An exposed phenylalanine sits in the site studied here on shikimate kinase from a Spirochaetales bacterium, within a hydrophobic patch bordered largely by arginines and lysines. The binder is a helical minibinder of 69 residues. All structures and binding effects described here are computed predictions, not experimental findings.

Target sequence: MTVQLLGMKHTGKSSLGKKLAQVRRLPFRDRDQLLENLPEAQGRSARDVFRAGGKELFQRLEALAAAGAVQEMRRAPLVLAWGGGTIDNPPAVKHLASIGVLIHLKEKPELLFERILKGGLPAFLSPVHPWEDFQVLYRERTLRMREVCTLELELNGVDLDTAFRRLSESLESLDRPTGE

Starting binder sequence: SPLSPEEEERVYQLFKEFLEKGNFESLVDLIKKYNDPPLFQRLFARYLKENEGSPQAEQNIKDFLKFIF

Here is the predicted structure of the unmutated complex.
Amino acid sequence: MTVQLLGMKHTGKSSLGKKLAQVRRLPFRDRDQLLENLPEAQGRSARDVFRAGGKELFQRLEALAAAGAVQEMRRAPLVLAWGGGTIDNPPAVKHLASIGVLIHLKEKPELLFERILKGGLPAFLSPVHPWEDFQVLYRERTLRMREVCTLELELNGVDLDTAFRRLSESLESLDRPTGE
Amino acid sequence: SPLSPEEEERVYQLFKEFLEKGNFESLVDLIKKYNDPPLFQRLFARYLKENEGSPQAEQNIKDFLKFIF
């Protein structure tokens, strides 16, 4: 069973995805890995692709990588971690939402914003309203993730091990026949 | 120490170019190169003032915030 992890930046998608793939003995992929492996990336990192062509080039390659990932998923199950901004790329979402179980890793916006602040960039943005703008983005993205996901997993600040146990339990619940 | 007015003008033009073209990785590179929060606070304030009421300028800022968030 293919499992795809969605979520805002800093929700632990890749860490949980890698652990899930190891336990289930499935390949692990993330958005950057898929994009970087495209011949069209020309051996560049995802960041260097963005530097070369900005949002437009990045999203075009992301959608191409998504289409390739779906072809791989049709042949065998895998675990995919989305990028935080993949939900903002409708062609990519249309491809990826067609297959597997989509788990929205949902975290409190205050905790996500604290993690963003630790990155240091918000100090440079003090004339804009980063907390208010983050809340708007959070609401917009989480609504769209809810519309496409199979289920939501509320993280509520728990550590990685607790989050993984809850993820595993949710997936086991989906694997079991109803009425048993 | 603060940049000369001529140096700050050059940085502002790069800031504006990267912001308006959606080249947000290069904008982050620029911010990190100078590592000067008061400088960039002034550049954002200047951009907002010069483009007061412009829906496109507001969208450019929003798109950059989406990128870093």
């Amino acid at each position: 069973m293919t499992v795809q992890l969605l979520g805002m930046k800093h929700t632990g998608k890749s860490s949980l995805g890698k652990k899930l793939a190891q336990v289930r003995r499935l390949p692990f992929r993330d958005r950057d890995q898929l994009l970087e492996n495209l011949p069209e990336a020309q051996g560049r990192s995802a960041r260097d692709v963005f530097r070369a062509g900005g949002k437009e080039l990045f999203q075009r390659l992301e959608a191409l990588a998504a289409a390739g990932a779906v072809q791989e998923m049709r042949r065998a199950p895998l675990v995919l971690a989305w990028g935080g901004g993949t939900i903002d790329n409708p062609p990519a979402v249309k491809h990826l939402a067609s297959i597997g179980v989509l788990i929205h890793l949902k975290e409190k916006p205050e905790l996500l914003f604290e993690r963003i602040l630790k990155g240091g960039l918000p100090a440079f943005l003090s004339p804009v309203h980063p907390w208010e703008d983050f809340q708007v983005l959070y609401r917009e993205r989480t609504l769209r993730m809810r519309e496409v996901c199979t289920l939501e997993l509320e993280l509520n600040g728990v550590d990685l091990d607790t989050a993984f146990r809850r993820l595993s339990e949710s997936l086991e619940s989906l694997d079991r026949p109803t009425g048993e | 120490s603060p940049l000369s007015p001529e140096e700050e003008e050059r940085v502002y033009q790069l800031f504006k170019e990267f912001l308006e073209k959606g080249n947000f990785e290069s904008l982050v590179d620029l911010i990190k190169k100078y590592n000067d929060p008061p400088l960039f606070q002034r550049l954002f304030a200047r951009y907002l003032k010069e483009n007061e009421g412009s829906p496109q300028a507001e969208q450019n800022i929003k798109d950059f915030l989406k990128f870093i968030f």

That phenylalanine is target Phe124. Each trial mutates the incumbent, the best binder so far, and is compared with it.

Trial 1 changes serine 26 to asparagine in binder helix 2, where the serine grazes target Arg51. The mutation is predicted to be neutral and is not kept. Asparagine makes equally marginal contact, while binder Asn23 loses its hydrogen bond to the Arg51 backbone.

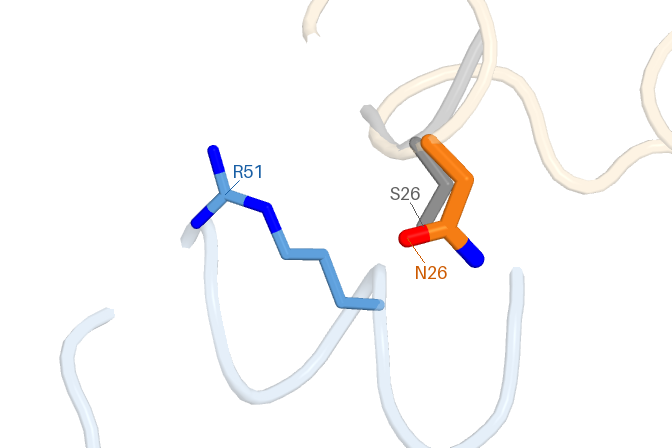
Serine 26 to asparagine beside target Arg51, with the old side chain in gray, the new one in orange and the target in blue. Throughout, dashed lines are the polar contacts of just the one model drawn; the text follows the consensus of the predictions, so the two can differ.

Trial 2 changes phenylalanine 40 to valine in helix 3, replacing a ring that rests against target Phe124. Predicted binding is about the same, and the incumbent stays. Valine still reaches Phe124, suggesting that this contact does not require an aromatic ring.

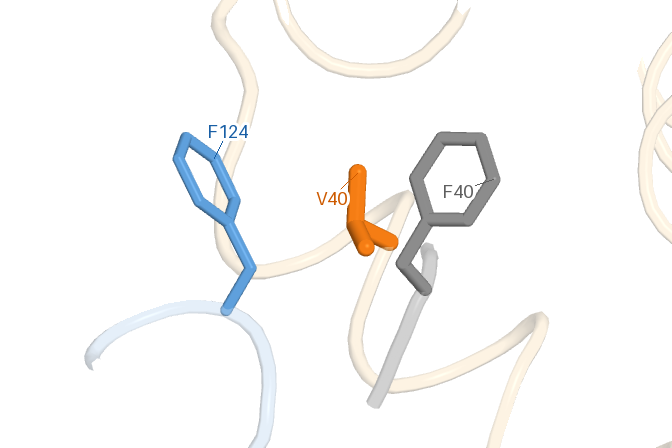
Phenylalanine 40 to valine, with target Phe124.

Trial 3 changes glutamine 41 to leucine in helix 3. The glutamine hydrogen-bonds to the backbone of target Ala123 and lies against Ser126 and Pro127. Predicted binding is weaker. Leucine touches target Phe124 and Pro127, but its side chain cannot form a hydrogen bond, a likely reason for the decline.

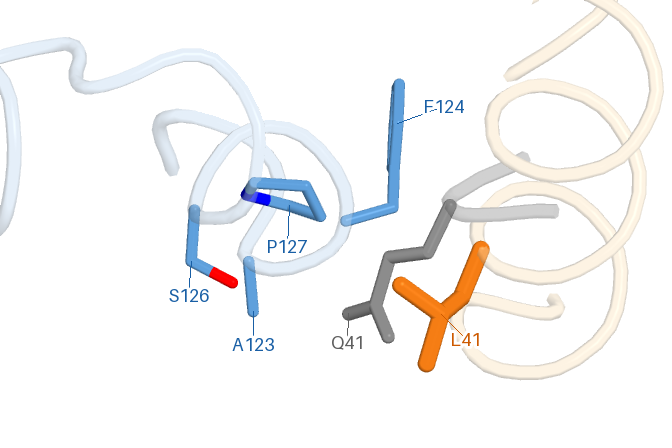
Glutamine 41 to leucine, with target Ala123, Phe124, Ser126 and Pro127.

Trial 4 combines isoleucine 31 to methionine, glutamine 41 to asparagine and alanine 45 to serine. The original residues meet target Phe124, the Ala123 backbone and Pro127, respectively. The set is predicted to be neutral and is not adopted. Methionine keeps the Phe124 contact, asparagine bonds to the backbone at Ala123 and Ser126, and serine only brushes Pro127. A shorter polar side chain thus appears acceptable at position 41.

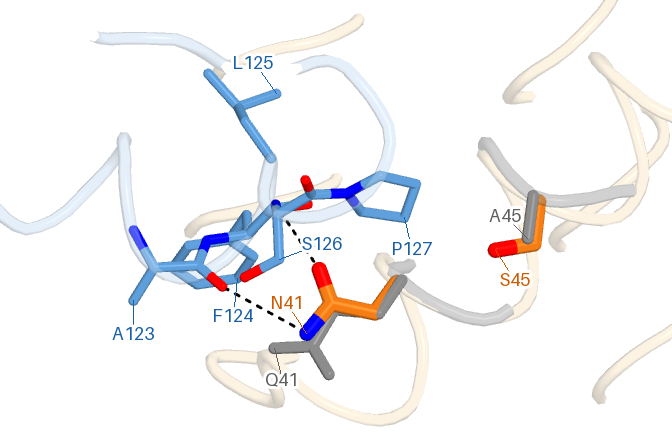
Glutamine 41 to asparagine and alanine 45 to serine, with target Ala123 through Pro127.

Trial 5 changes aspartate 36 to asparagine, alanine 45 to methionine and phenylalanine 69 to leucine. The loop aspartate skims target Phe124, the alanine meets Pro127, and the terminal phenylalanine nestles among Ile116, Pro130, Asp133, Phe134 and Leu137. Together they are predicted to be deleterious. Asn36 has no stable contact, Met45 stays on Pro127, and Leu69 retains only Asp133 and Phe134. An underfilled pocket is a plausible cause, although the leucine is not tested alone.

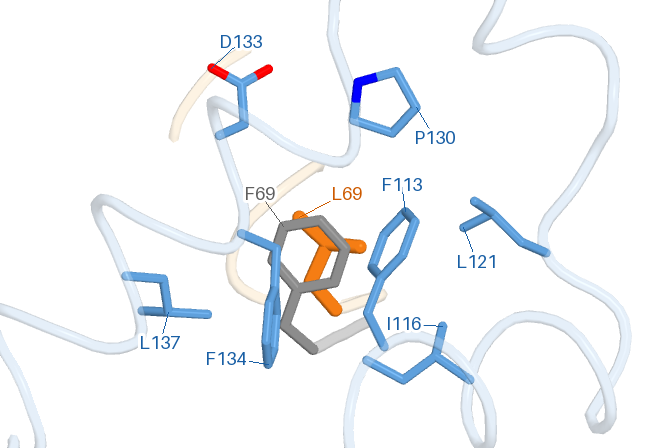
Phenylalanine 69 to leucine, with target residues including Ile116, Pro130, Asp133, Phe134 and Leu137.

Trial 6 combines serine 26 to asparagine, glutamine 41 to histidine and leucine 65 to lysine. The serine lies at the edge of target Arg51, the glutamine bonds to Ala123, and the leucine, in helix 4, rests on Asp133. Predicted binding is stronger, and all three mutations enter the incumbent. Asn26 now lies against Arg51, His41 keeps the backbone bond while adding contact with Phe124, and Lys65 forms a salt bridge with Asp133. Since the mutation at 26 is neutral alone, the histidine ring and the new charge pair are the likelier contributors.

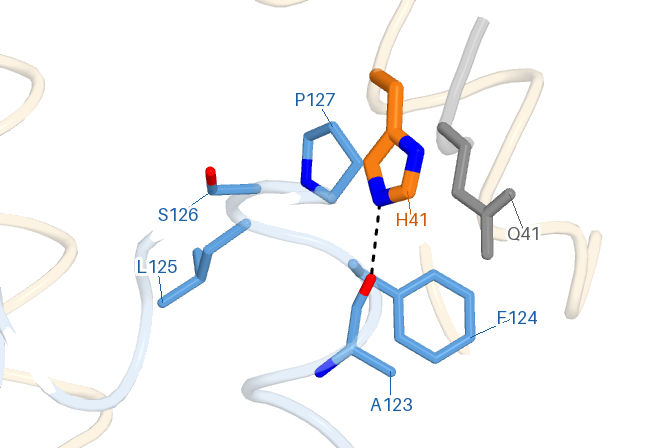
Glutamine 41 to histidine, with target Ala123 through Pro127.

Trial 7 changes phenylalanine 40 to isoleucine, again replacing the ring against target Phe124. The mutation is predicted to be deleterious. Isoleucine still touches Phe124, and binder Lys32 gains contact with target Leu121. The contacts do not explain why it fares worse when valine, in an earlier incumbent, is tolerated.

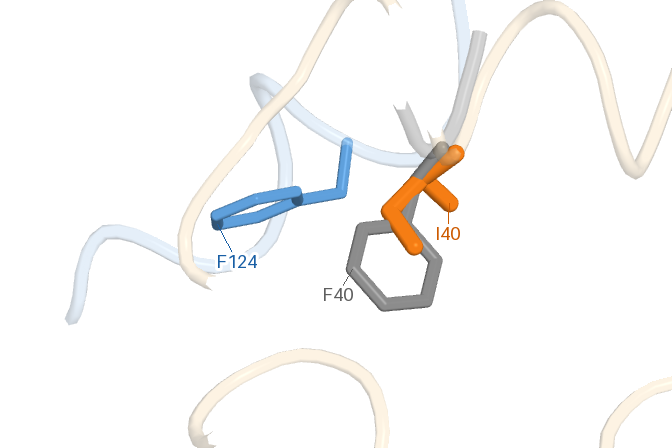
Phenylalanine 40 to isoleucine, with target Phe124.

Trial 8 changes asparagine 23 to glutamine in the loop before helix 2, where the asparagine now only grazes target Gly53 and Gly54. This mutation is predicted to be beneficial and is carried forward. Glutamine hydrogen-bonds to the backbone of target Arg51, restoring an interaction lost in trial 6. Its extra methylene probably brings the amide within reach.

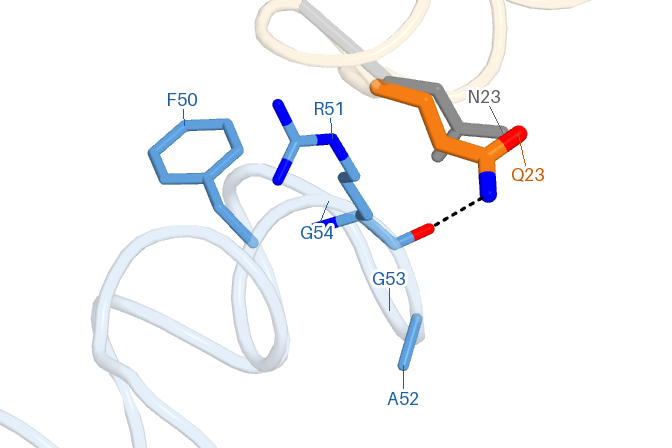
Asparagine 23 to glutamine, with target Phe50 through Gly54.

Trial 9 changes phenylalanine 24 to leucine, isoleucine 31 to leucine and phenylalanine 69 to tryptophan. In helix 2, Phe24 contacts target Phe50 and Lys55, and Ile31 contacts Phe124, while Phe69 fills the pocket around target Ile116, Phe134 and Leu137. Predicted binding is far weaker, and the binder cannot be placed reliably on the target. Tryptophan may overfill the pocket, or losing the ring at 24 may loosen the packing, but the effects cannot be separated.

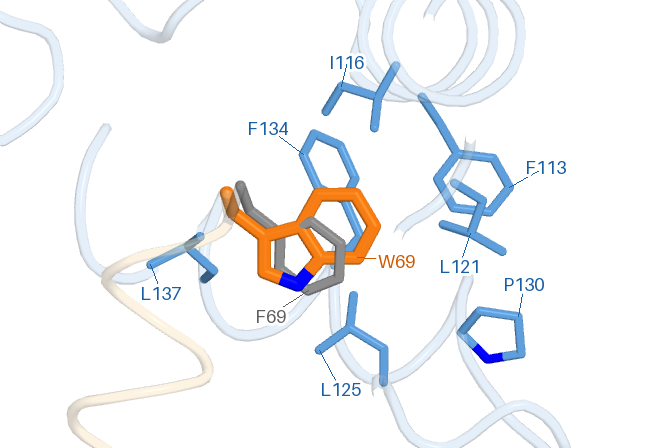
Phenylalanine 69 to tryptophan, with target residues including Ile116, Leu125, Phe134 and Leu137.

Trial 10 combines phenylalanine 15 to valine in helix 1 with glutamine 59 to lysine and phenylalanine 64 to methionine in helix 4. Of the original residues, only Phe64 touches the target consistently, at Leu125. The combination is predicted to be beneficial and becomes the incumbent. Val15 makes no stable contact, Met64 stays against Leu125, and Lys59 sits near target Lys55, a nominally repulsive pairing. Flexible methionine might fit better, but the contacts offer no clear explanation.

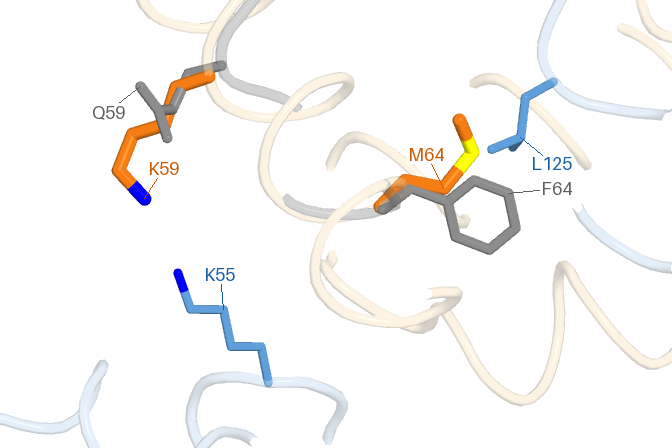
Phenylalanine 64 to methionine and glutamine 59 to lysine, with target Lys55 and Leu125.

Trial 11 changes glutamate 25 to aspartate, proline 37 to aspartate and phenylalanine 40 to isoleucine. The glutamate, in helix 2, forms salt bridges with target Arg47 and Arg51, and the other two flank Phe124 from helix 3. The set is predicted to be strongly deleterious, with no dependable bound arrangement. A shorter acid may reach the arginines poorly, and a charge beside Phe124 may be costly to bury. The isoleucine is also unfavorable alone in trial 7.

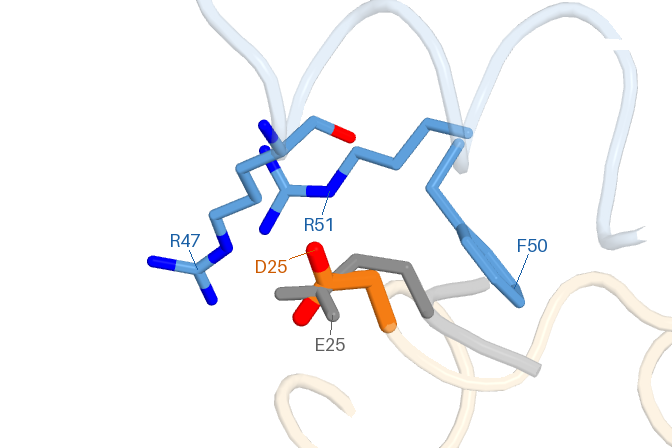
Glutamate 25 to aspartate, with target Arg47, Phe50 and Arg51.

Trial 12 changes aspartate 63 to tyrosine in helix 4, where the aspartate forms a salt bridge with target Lys55. Predicted binding weakens. Tyrosine still lies against the lysine but offers no opposing charge, so the lost bridge is the probable cause.

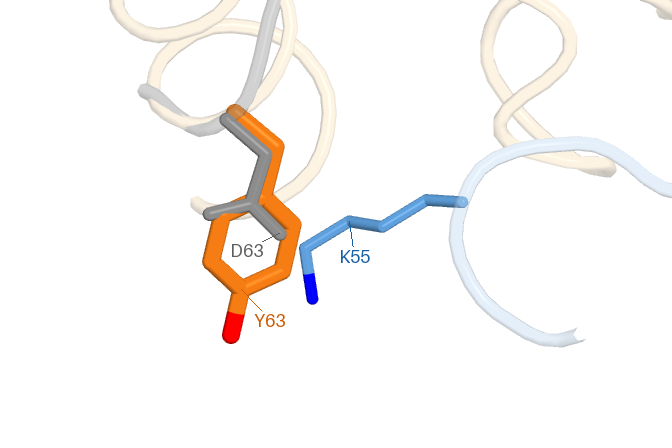
Aspartate 63 to tyrosine, with target Lys55.

Trial 13 changes aspartate 29 to arginine, aspartate 36 to tyrosine and lysine 66 to isoleucine. Asp29 pairs with target Arg51 from helix 2, and Asp36 skims Phe124. In helix 4, Lys66 rests on target Leu137 near Arg144 and bonds through its backbone to Arg141. Predicted binding is much weaker, and the binder's position becomes uncertain. Replacing a salt bridge with repulsion at Arg51 is a reasonable suspect, though the other mutations may contribute.

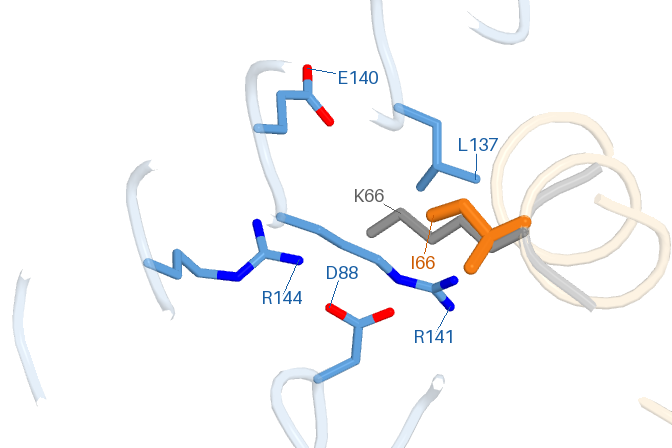
Lysine 66 to isoleucine, overlaid on the earlier design's pose, with target Asp88, Leu137, Glu140, Arg141 and Arg144.

Trial 14 combines glutamate 25 to glutamine, histidine 41 to glutamine and lysine 65 to methionine. The glutamate pairs with target Arg47 and Arg51, the histidine engages Ala123, Phe124, Ser126 and Pro127, and the lysine pairs with Asp133. The predicted effect is strongly deleterious. Gln25 keeps its packing and Met65 extends its own, but neither can form salt bridges. Gln41 holds the Ala123 bond while losing Phe124 and Ser126. Added nonpolar contact apparently does not offset these combined losses.

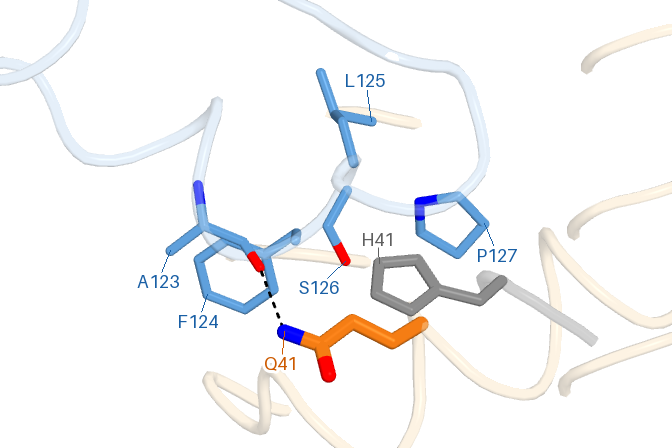
Histidine 41 to glutamine, with target Ala123 through Pro127.

Trial 15 changes isoleucine 31 to lysine, proline 37 to valine and histidine 41 to glutamine. All three original residues touch target Phe124, and the histidine also bonds to Ala123. Binding is predicted to be weaker, so the incumbent stands. Lys31 contacts Leu121 and Phe124, Val37 stays on Phe124, and Gln41 retains only Pro127. The missing backbone bond and a charge on the hydrophobic patch could each contribute.

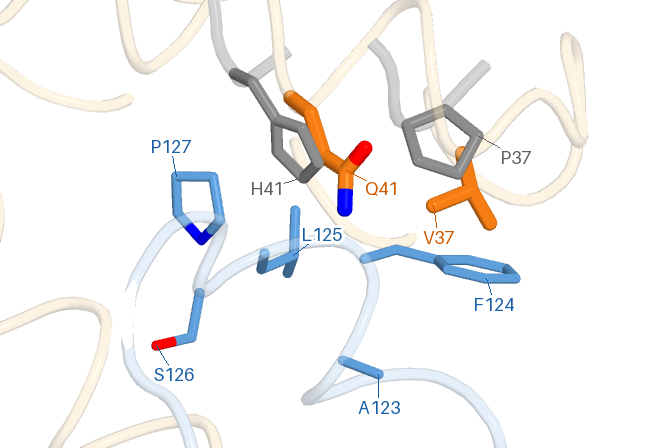
Histidine 41 to glutamine and proline 37 to valine, with target Ala123 through Pro127.

The best design is the incumbent from trial 10, which differs from the start at Val15, Gln23, Asn26, His41, Lys59, Met64 and Lys65. Its predicted binding is far stronger than that of the starting binder, and its interface is modelled with confidence.

Final binder sequence: SPLSPEEEERVYQLVKEFLEKGQFENLVDLIKKYNDPPLFHRLFARYLKENEGSPQAEKNIKDMKKFIF

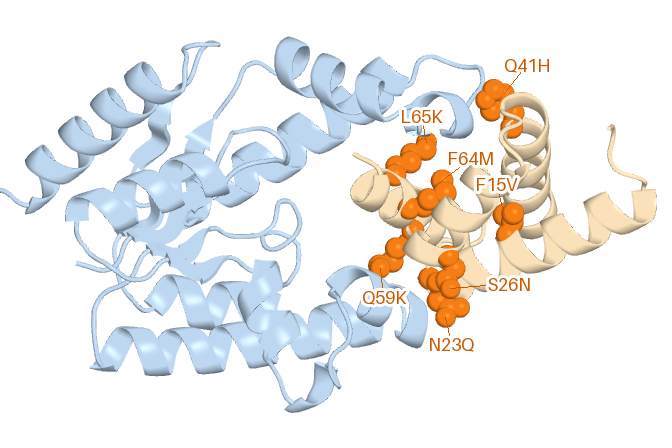
The final complex, with the target in pale blue, the binder in pale orange and side chains that differ from the start as orange spheres.

The predictions favor a binder that covers the hydrophobic patch and complements the charges around it. Binder Ile31, Pro37 and Phe40 surround target Phe124, Phe44, Met64 and Ile68 cover target Leu125, and Phe24 and Phe67 meet target Phe50. Phenylalanine appears to suit the pocket at position 69, although its alternatives are tested only in combinations. At the rim, the favored pattern has glutamate at 25 and aspartate at 29 facing the target's Arg47 and Arg51 pair, aspartate at 63 facing Lys55, and lysine at 65 facing Asp133. Positions 23 and 41 call for polar side chains that reach the target backbone, here glutamine and histidine.

The predictions argue most directly against leucine at 41, isoleucine at 40 and tyrosine at 63. With less certainty, they also disfavor resizing the residue at 69, putting charges at 31 or 37, placing a positive residue opposite target Arg51, and giving up the salt bridges at 25 and 65.